Researcher: A helical tryptophan stands out at this site on the target, a bacterial plasmid maintenance system killer protein. The target sequence is: MRLEFAKAELRSLWEVEKFRIKGLDPEAVTAYRKKVNLLQAASSEVELRNFRALNLEKLKGDRQGQYSIRLTRKWRLILQFKTDHEGRVVVVLELCDYH

The starting binder is a nanobody: EVQLVESGGGLVQPGRSLTLSCAASGSISSSQFSGWYRQAPGKQRELVAAIDESDPMYADSVKGRFTISRDNAKNSIYLQMNSLRPEDTALYYCARQSSPGSPDYYWGQGTQVTVSS

This is the structural model for those sequences.
């Protein structure tokens, strides 16, 4: 899927090897990069369900229409899926800590 | 520019094993996301296994049967395929991220795996 990022820092975290976000531990950075690469590599969210370790979940309430995947015990990545004229797109919305 | 060449495909009986190899013409890094994809006739290309500097990831359909590995000294990645099934029949491609965090990938030409009695 083509990737879109809601925030420039989320793109930089993926594209720039030494880029860091305050409060995001090294394990979470490694997981983020691996799993964003996996989002790009998959053709759709249906294919992502073939990877149970992602723990892809459809969200409810205020986040209805959004999805999450697990990065670590502490962190989740919030996603949205859409289709445009060139095909399926995954939007990386935010990093969410899991309290 | 990096060239990727797959090898090790063939015709095998169900339950047998094959090892696929993907040789790169240039240096590779453990931080470059790499993977094996497959495409069966009339189906979309699907990711089968992926590797970077962390633990490998596998599609559920191959987990426990397939193992991805990397040999940086040989600029190669491998796919060990055990307990092959007819549904594993596909053209297998390797792909590699052009640099860490890049949206661009290098692709091989593919190697055919056919599992039939």
């Amino acid at each position: 899927m083509r990737l879109e990022f809601a925030k420039a820092e989320l793109r930089s975290l993926w594209e720039v090897e030494k880029f860091r976000i305050k409060g995001l531990d090294p394990e979470a950075v490694t997981a983020y990069r691996k799993k964003v690469n996996l989002l790009q590599a998959a053709s759709s969210e249906v294919e992502l369900r073939n990877f149970r370790a992602l723990n892809l979940e459809k969200l409810k309430g205020d986040r209805q229409g959004q999805y999450s995947i697990r990065l670590t015990r502490k962190w989740r990545l919030i996603l949205q899926f859409k289709t445009d004229h060139e095909g399926r797109v995954v939007v990386v919305l935010e990093l969410c800590d899991y309290h | 520019e990096v060239q990727l060449v797959e090898s090790g495909g063939g015709l095998v009986q169900p339950g047998r094993s094959l090892t696929l190899s993907c040789a790169a013409s240039g240096s590779i890094s453990s931080s470059q996301f790499s993977g094996w994809y497959r495409q069966a006739p009339g189906k979309q290309r699907e990711l089968v296994a992926a590797i970077d500097e962390s633990d490998p990831m596998y599609a559920d359909s191959v987990k426990g049967r397939f193992t991805i590995s990397r040999d940086n000294a040989k600029n190669s990645i491998y796919l060990q395929m055990n307990s092959l099934r007819p549904e594993d029949t596909a053209l297998y491609y390797c792909a590699r991220q052009s640099s860490p965090g890049s949206p661009d990938y290098y692709w091989g030409q593919g190697t055919q795996v056919t599992v039939s009695s």

Modeller: All structures and binding effects here are computed predictions, not experimental findings. Numbering runs sequentially along each chain, without an antibody scheme. The nanobody meets a largely helical surface using its framework and its binding loops, CDR1, CDR2 and CDR3. Each variant is made from and compared with the template, meaning the best design so far.

Researcher: Does mutating the binder's methionine 57 to arginine push affinity up or down?

Modeller: Down, in the prediction. Met57 in CDR2 rests against the target's Lys34 and Leu38, while the arginine variant has no reliable pose. A positive charge may be unwelcome beside a lysine and a leucine.

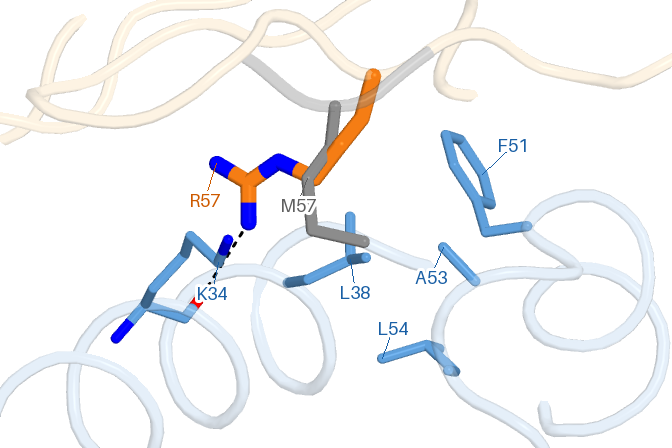
Methionine 57 to arginine near target Lys34, Leu38 and Phe51, with the old side chain gray, the new one orange and target residues blue. Throughout, dashed lines are the polar contacts of just the one model drawn; some don't hold up in repeat predictions, and the text doesn't count them.

Researcher: Would glycine 101 to methionine tighten or loosen the grip?

Modeller: Neither, by prediction. Gly101 in CDR3 only grazes the target's Trp14 and Glu15. Methionine lies against these and target Arg33, but the added contact brings no clear benefit, so glycine stays.

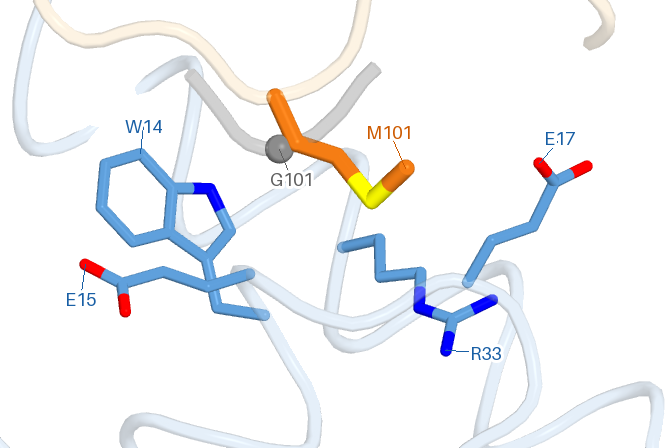
Glycine 101 to methionine near target Trp14, Glu15 and Arg33.

Researcher: Is the effect of alanine 59 to valine positive, negative or null?

Modeller: Null, as modelled. Ala59 in CDR2 already meets the target's Phe51, and valine also reaches target Asn50. There seems to be room for the branch but little reward.

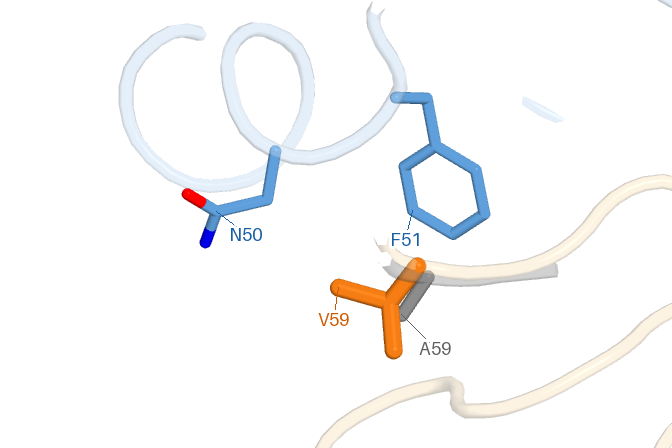
Alanine 59 to valine beside target Asn50 and Phe51.

Researcher: How would aspartate 52 to threonine, serine 54 to threonine and aspartate 55 to asparagine together change the interaction?

Modeller: They are predicted to weaken it. These CDR2 residues gather around the target's Lys34. Position 55 keeps its backbone hydrogen bond, but 52 loses its packing and 54 its hydrogen bond. Removing negative charges near a lysine may also cost something, though no single mutation can be blamed.

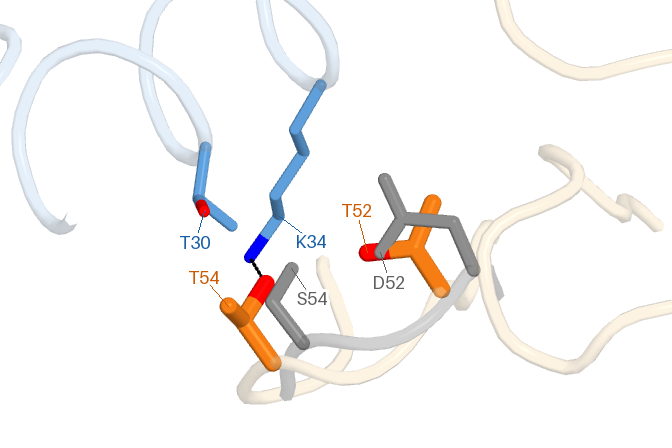
Serine 54 to threonine and aspartate 52 to threonine near target Thr30 and Lys34.

Researcher: Suppose someone changes phenylalanine 33 to isoleucine. Is that an upgrade for binding?

Modeller: No, a large predicted downgrade. Phe33 in CDR1 lies against the target's Asn37 and Leu38, and with isoleucine the binder cannot be placed with confidence. A shorter, branched side chain probably cannot replace the broad face of the ring.

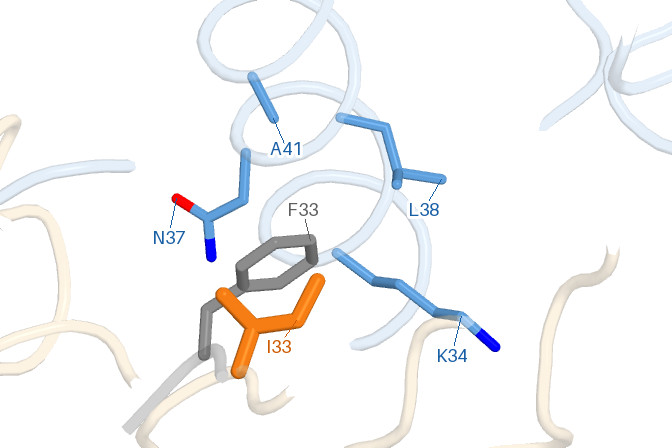
Phenylalanine 33 to isoleucine near target Asn37, Leu38 and Ala41.

Researcher: Is the binder improved by phenylalanine 33 to aspartate?

Modeller: It appears not; computed binding is far worse, again without a dependable pose. Aspartate gives up the ring's packing and would put a charge beside the target's nonpolar Leu38, where shedding water is likely costly.

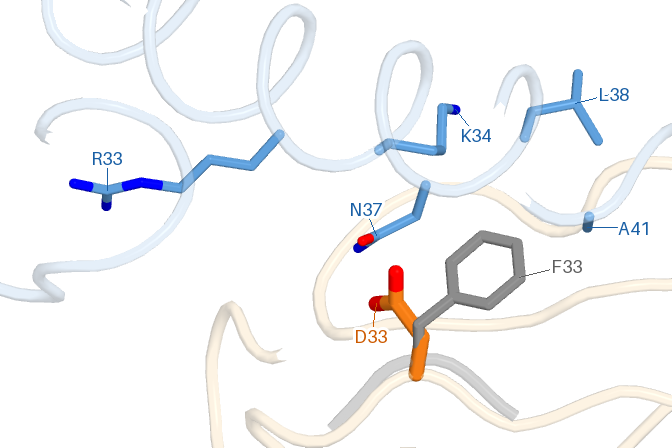
Phenylalanine 33 to aspartate, overlaid on the template's pose, near target Asn37, Leu38 and Ala41.

Researcher: I'd welcome your opinion on whether aspartate 55 to glutamine moves affinity up or down.

Modeller: Neither direction, the prediction suggests. The backbone hydrogen bond to the target's Lys34 gives way to a glancing contact, so that bond seems dispensable. The starting design remains the template.

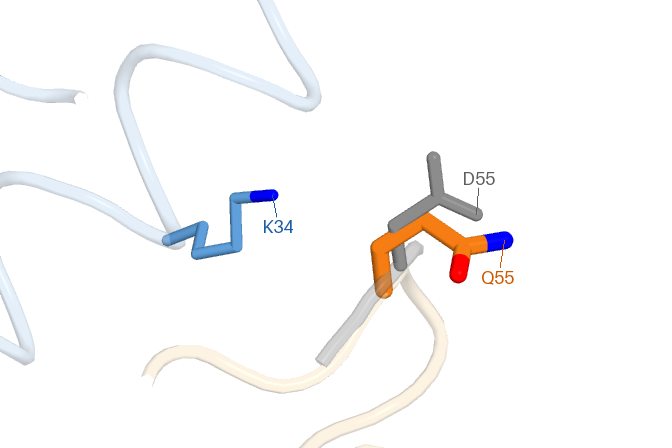
Aspartate 55 to glutamine beside target Lys34.

Researcher: Would glutamine 97 to arginine tighten or loosen the hold on the target?

Modeller: Tighten it, as modelled. Gln97 in CDR3 hydrogen bonds to the target's Asn37, and the longer arginine bonds to target Gln40 as well. Elsewhere, binder Phe33 loses packing with target Leu38, binder Asp52 with target Lys34, and binder Asp60 loses its salt bridge to target Arg52. With such mixed changes, the cause of the gain is uncertain. Arg97 joins the template.

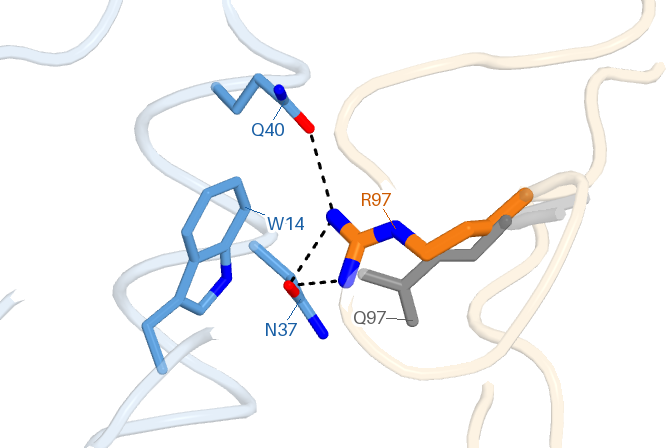
Glutamine 97 to arginine near target Trp14, Asn37 and Gln40.

Researcher: Take aspartate 52, aspartate 55 and glycine 101 all to phenylalanine. Is the effect positive, negative or null?

Modeller: Positive, by prediction. Asp52 and Gly101 only skim the target, and Asp55 offers a backbone hydrogen bond. Now Phe52 covers the target's Arg33, Lys34 and Asn37, Phe55 meets its Thr30 and Lys34, and Phe101 its Trp14 and Glu15. The packing of binder Phe33 and the salt bridge of binder Asp60 also return. Rings can lie along the carbon stems of charged residues, which may explain the gain, but credit belongs to the set. All three carry forward.

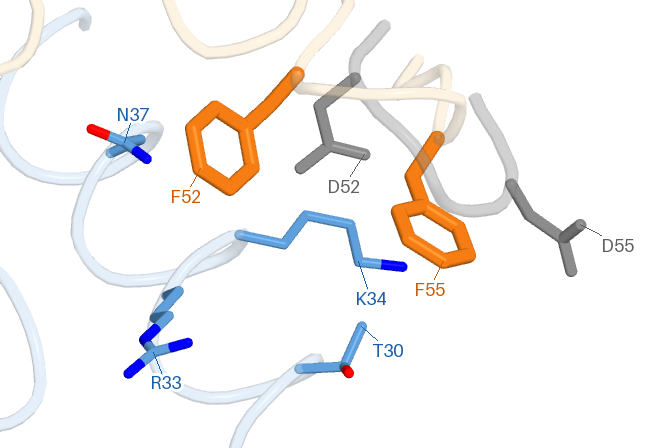
Aspartates 52 and 55 to phenylalanine near target Thr30, Arg33, Lys34 and Asn37.

Researcher: How would serine 102 to threonine change the interaction?

Modeller: It is expected to weaken it. Ser102 in CDR3 brushes the target's Gln40, whereas threonine makes no lasting contact. Its extra methyl might disturb the loop, but the contacts explain little.

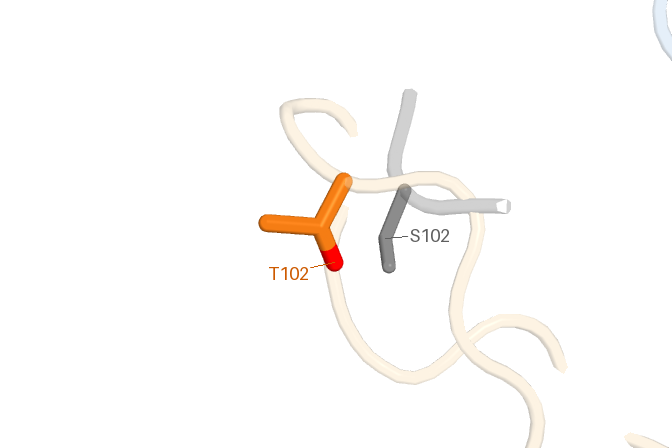
Serine 102 to threonine, with the template overlaid on the variant's pose and no target residue near enough to draw.

Researcher: Suppose we change methionine 57 to tryptophan. Would that be an upgrade?

Modeller: No, a severe downgrade in predicted binding. Methionine fits against the target's Lys34 and Leu38, while the tryptophan variant has no trustworthy pose. Together with the arginine result, this suggests a spot suited to a slim, flexible, uncharged side chain.

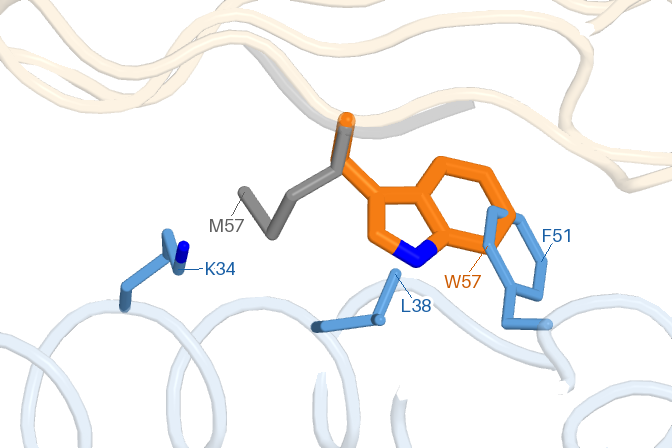
Methionine 57 to tryptophan, overlaid on the template's pose, near target Lys34, Leu38 and Phe51.

Researcher: Is the binder improved by arginine 97 to asparagine?

Modeller: It appears so in the prediction, and Asn97 enters the template. Arginine's hydrogen bonds to the target's Asn37 and Gln40 disappear, and asparagine hardly reaches Gln40. The contacts don't explain this gain.

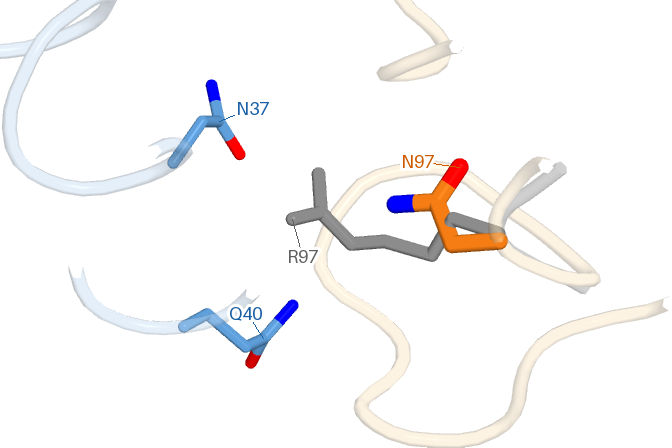
Arginine 97 to asparagine near target Asn37 and Gln40.

Researcher: Does phenylalanine 101 to tyrosine push affinity up or down?

Modeller: Neither way, as computed. The ring stays against the target's Trp14 and Glu15, and the hydroxyl adds a hydrogen bond to target Arg33. That bond may merely replace bonds to water. Phe101 stays.

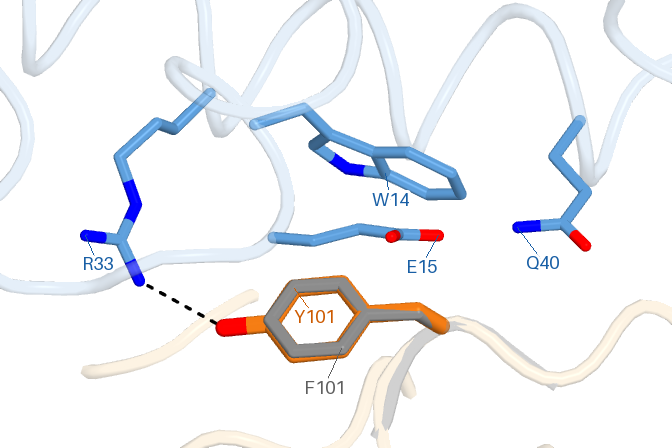
Phenylalanine 101 to tyrosine near target Trp14, Glu15 and Arg33.

Researcher: Would phenylalanine 55 to tryptophan tighten or loosen the grip?

Modeller: Likely neither, by prediction. Either ring rests on the target's Thr30 and Lys34, so the larger one finds no new partner, and the template is unchanged.

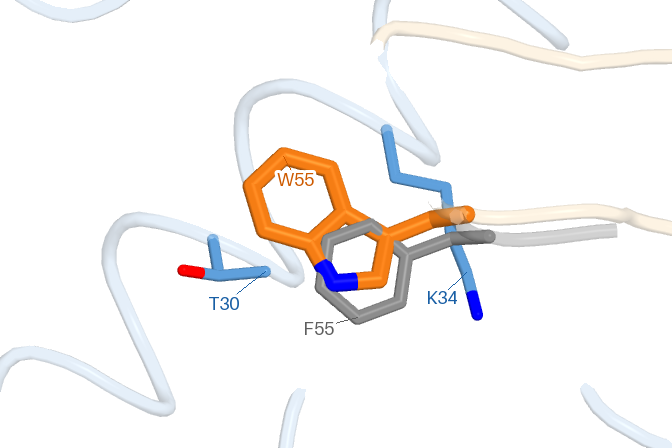
Phenylalanine 55 to tryptophan beside target Thr30 and Lys34.

Researcher: Is the effect of phenylalanine 101 to glutamate positive, negative or null?

Modeller: Negative for predicted affinity. Packing against the target's Trp14 is lost, and the new carboxylate sits close to target Glu15, where like charges probably repel. Binder Ser102 also loses a backbone hydrogen bond to target Gln40.

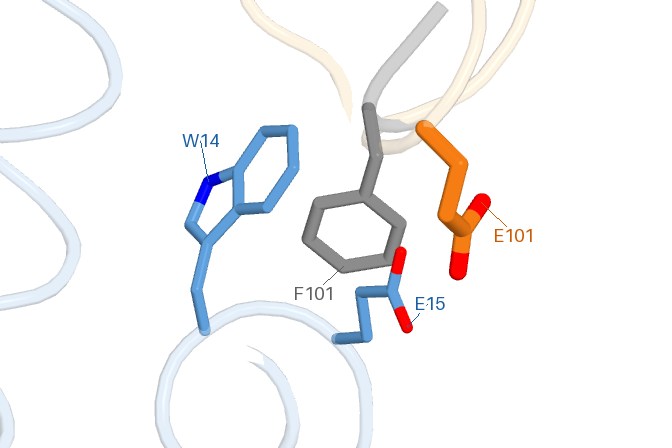
Phenylalanine 101 to glutamate beside target Trp14 and Glu15.

Researcher: How would phenylalanine 33 to histidine, phenylalanine 55 to isoleucine and phenylalanine 101 to valine together change the interaction?

Modeller: They would greatly weaken it, as modelled. His33 hydrogen bonds to the target's Asn37 but gives up the template's packing with target Leu38 and Ala41. Ile55 keeps target Lys34 and loses Thr30, while Val101 still meets target Trp14 and Glu15. Binder Phe52 trades target Arg33 for Leu38. The earlier losses at position 33 make histidine a suspect, but this variant doesn't isolate it.

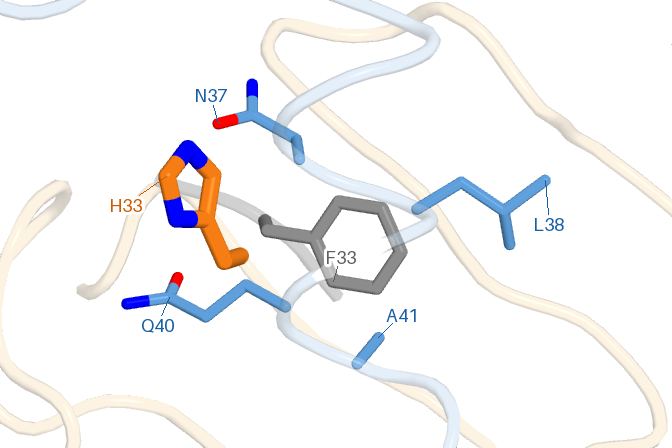
Phenylalanine 33 to histidine near target Asn37, Leu38 and Ala41.

Researcher: Suppose someone returns phenylalanine 55 to aspartate. Is that an upgrade?

Modeller: No, the prediction is more of a wash. Aspartate loses the target's Thr30 but still lies against its Lys34. Phe55 stays, though this hints that the gain from the three phenylalanines owes more to position 52, position 101 or both.

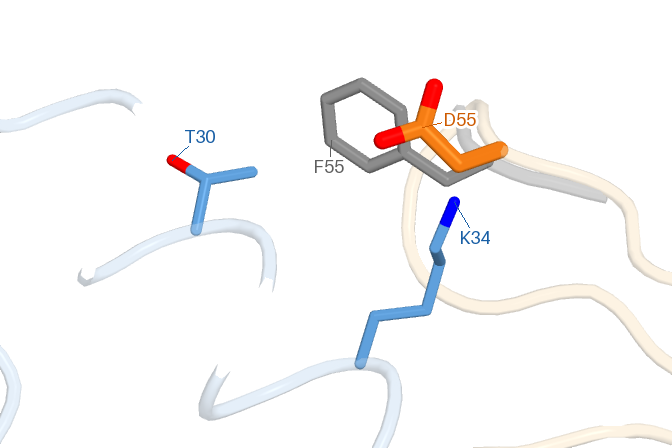
Phenylalanine 55 to aspartate beside target Thr30 and Lys34.

Researcher: Is the binder improved by phenylalanine 55 to asparagine?

Modeller: It appears not; predicted binding hardly changes. Like aspartate, asparagine keeps only the packing with the target's Lys34, so charge seems to matter as little as size here.

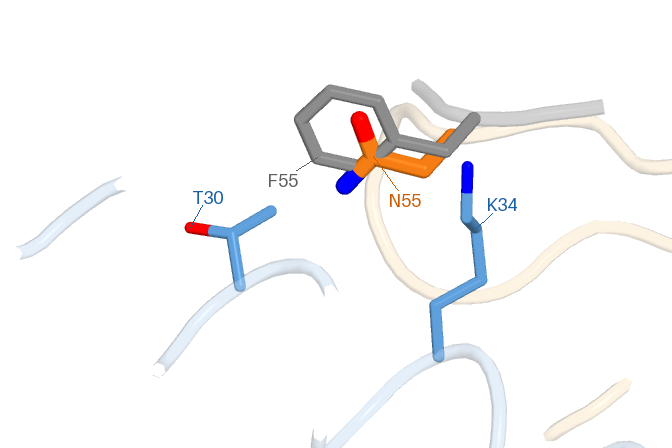
Phenylalanine 55 to asparagine beside target Thr30 and Lys34.

Researcher: Would you expect proline 103 to tyrosine to send affinity up or down?

Modeller: Down, according to the prediction. In the template, Pro103 of CDR3 just grazes the target's Gln40. Tyrosine lies against target Leu3 and Trp14 and hydrogen bonds to target Arg11 and Glu15, but binder Phe52 loses its packing with target Asn37. Proline's rigidity may shape the loop in a way worth more than the new contacts.

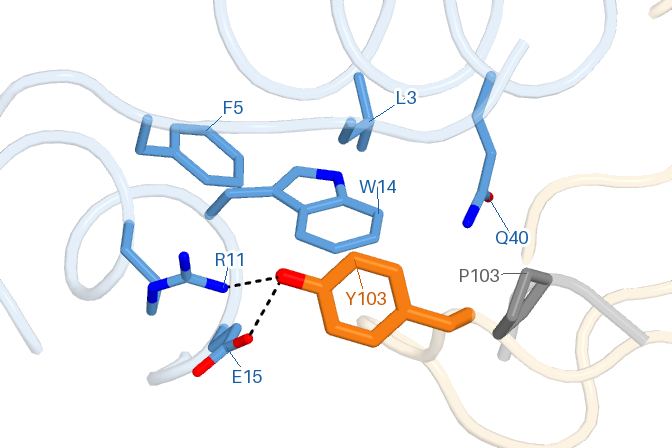
Proline 103 to tyrosine near target Leu3, Arg11, Trp14 and Glu15.

Researcher: Which design comes out best overall?

Modeller: The one combining aspartate 52 to phenylalanine, aspartate 55 to phenylalanine, glutamine 97 to asparagine and glycine 101 to phenylalanine. It is predicted to bind far better than the start, with a confidently modelled interface. Its sequence is: EVQLVESGGGLVQPGRSLTLSCAASGSISSSQFSGWYRQAPGKQRELVAAIFESFPMYADSVKGRFTISRDNAKNSIYLQMNSLRPEDTALYYCARNSSPFSPDYYWGQGTQVTVSS

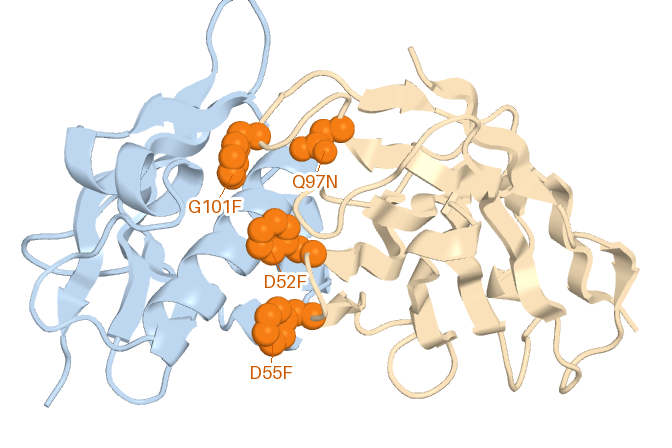
The final complex, with the target pale blue, the binder pale orange and side chains that differ from the start as orange spheres.

Researcher: What does this target want from a binder?

Modeller: The predictions favor nonpolar packing along the target's helical stretch from Thr30 to Ala41. The binder's Phe33 and Met57 appear central, since every replacement tried fares worse. Phenylalanines at 52, 55 and 101 help as a group, with 52 lying along that stretch and 101 against target Trp14. Tyrosine serves equally at 101, and 55 accepts aromatic or small polar residues. In CDR3, the predictions prefer asparagine at 97, serine at 102 and proline at 103, despite their sparse side-chain contacts.

Around this core, binder Leu47 and Ala59 meet target Phe51, binder Asp60 hydrogen bonds to target Asn50 and Arg52, and binder Tyr37 and Tyr105 meet target Ala41. Apart from the neutral change at 59, these positions are untested.

The predictions argue against losing the phenyl ring at 33, placing a bulky ring or positive charge at 57, or setting a negative charge at 101 beside target Glu15. They also caution against judging a mutation by its added contacts, which often leave modelled binding no better.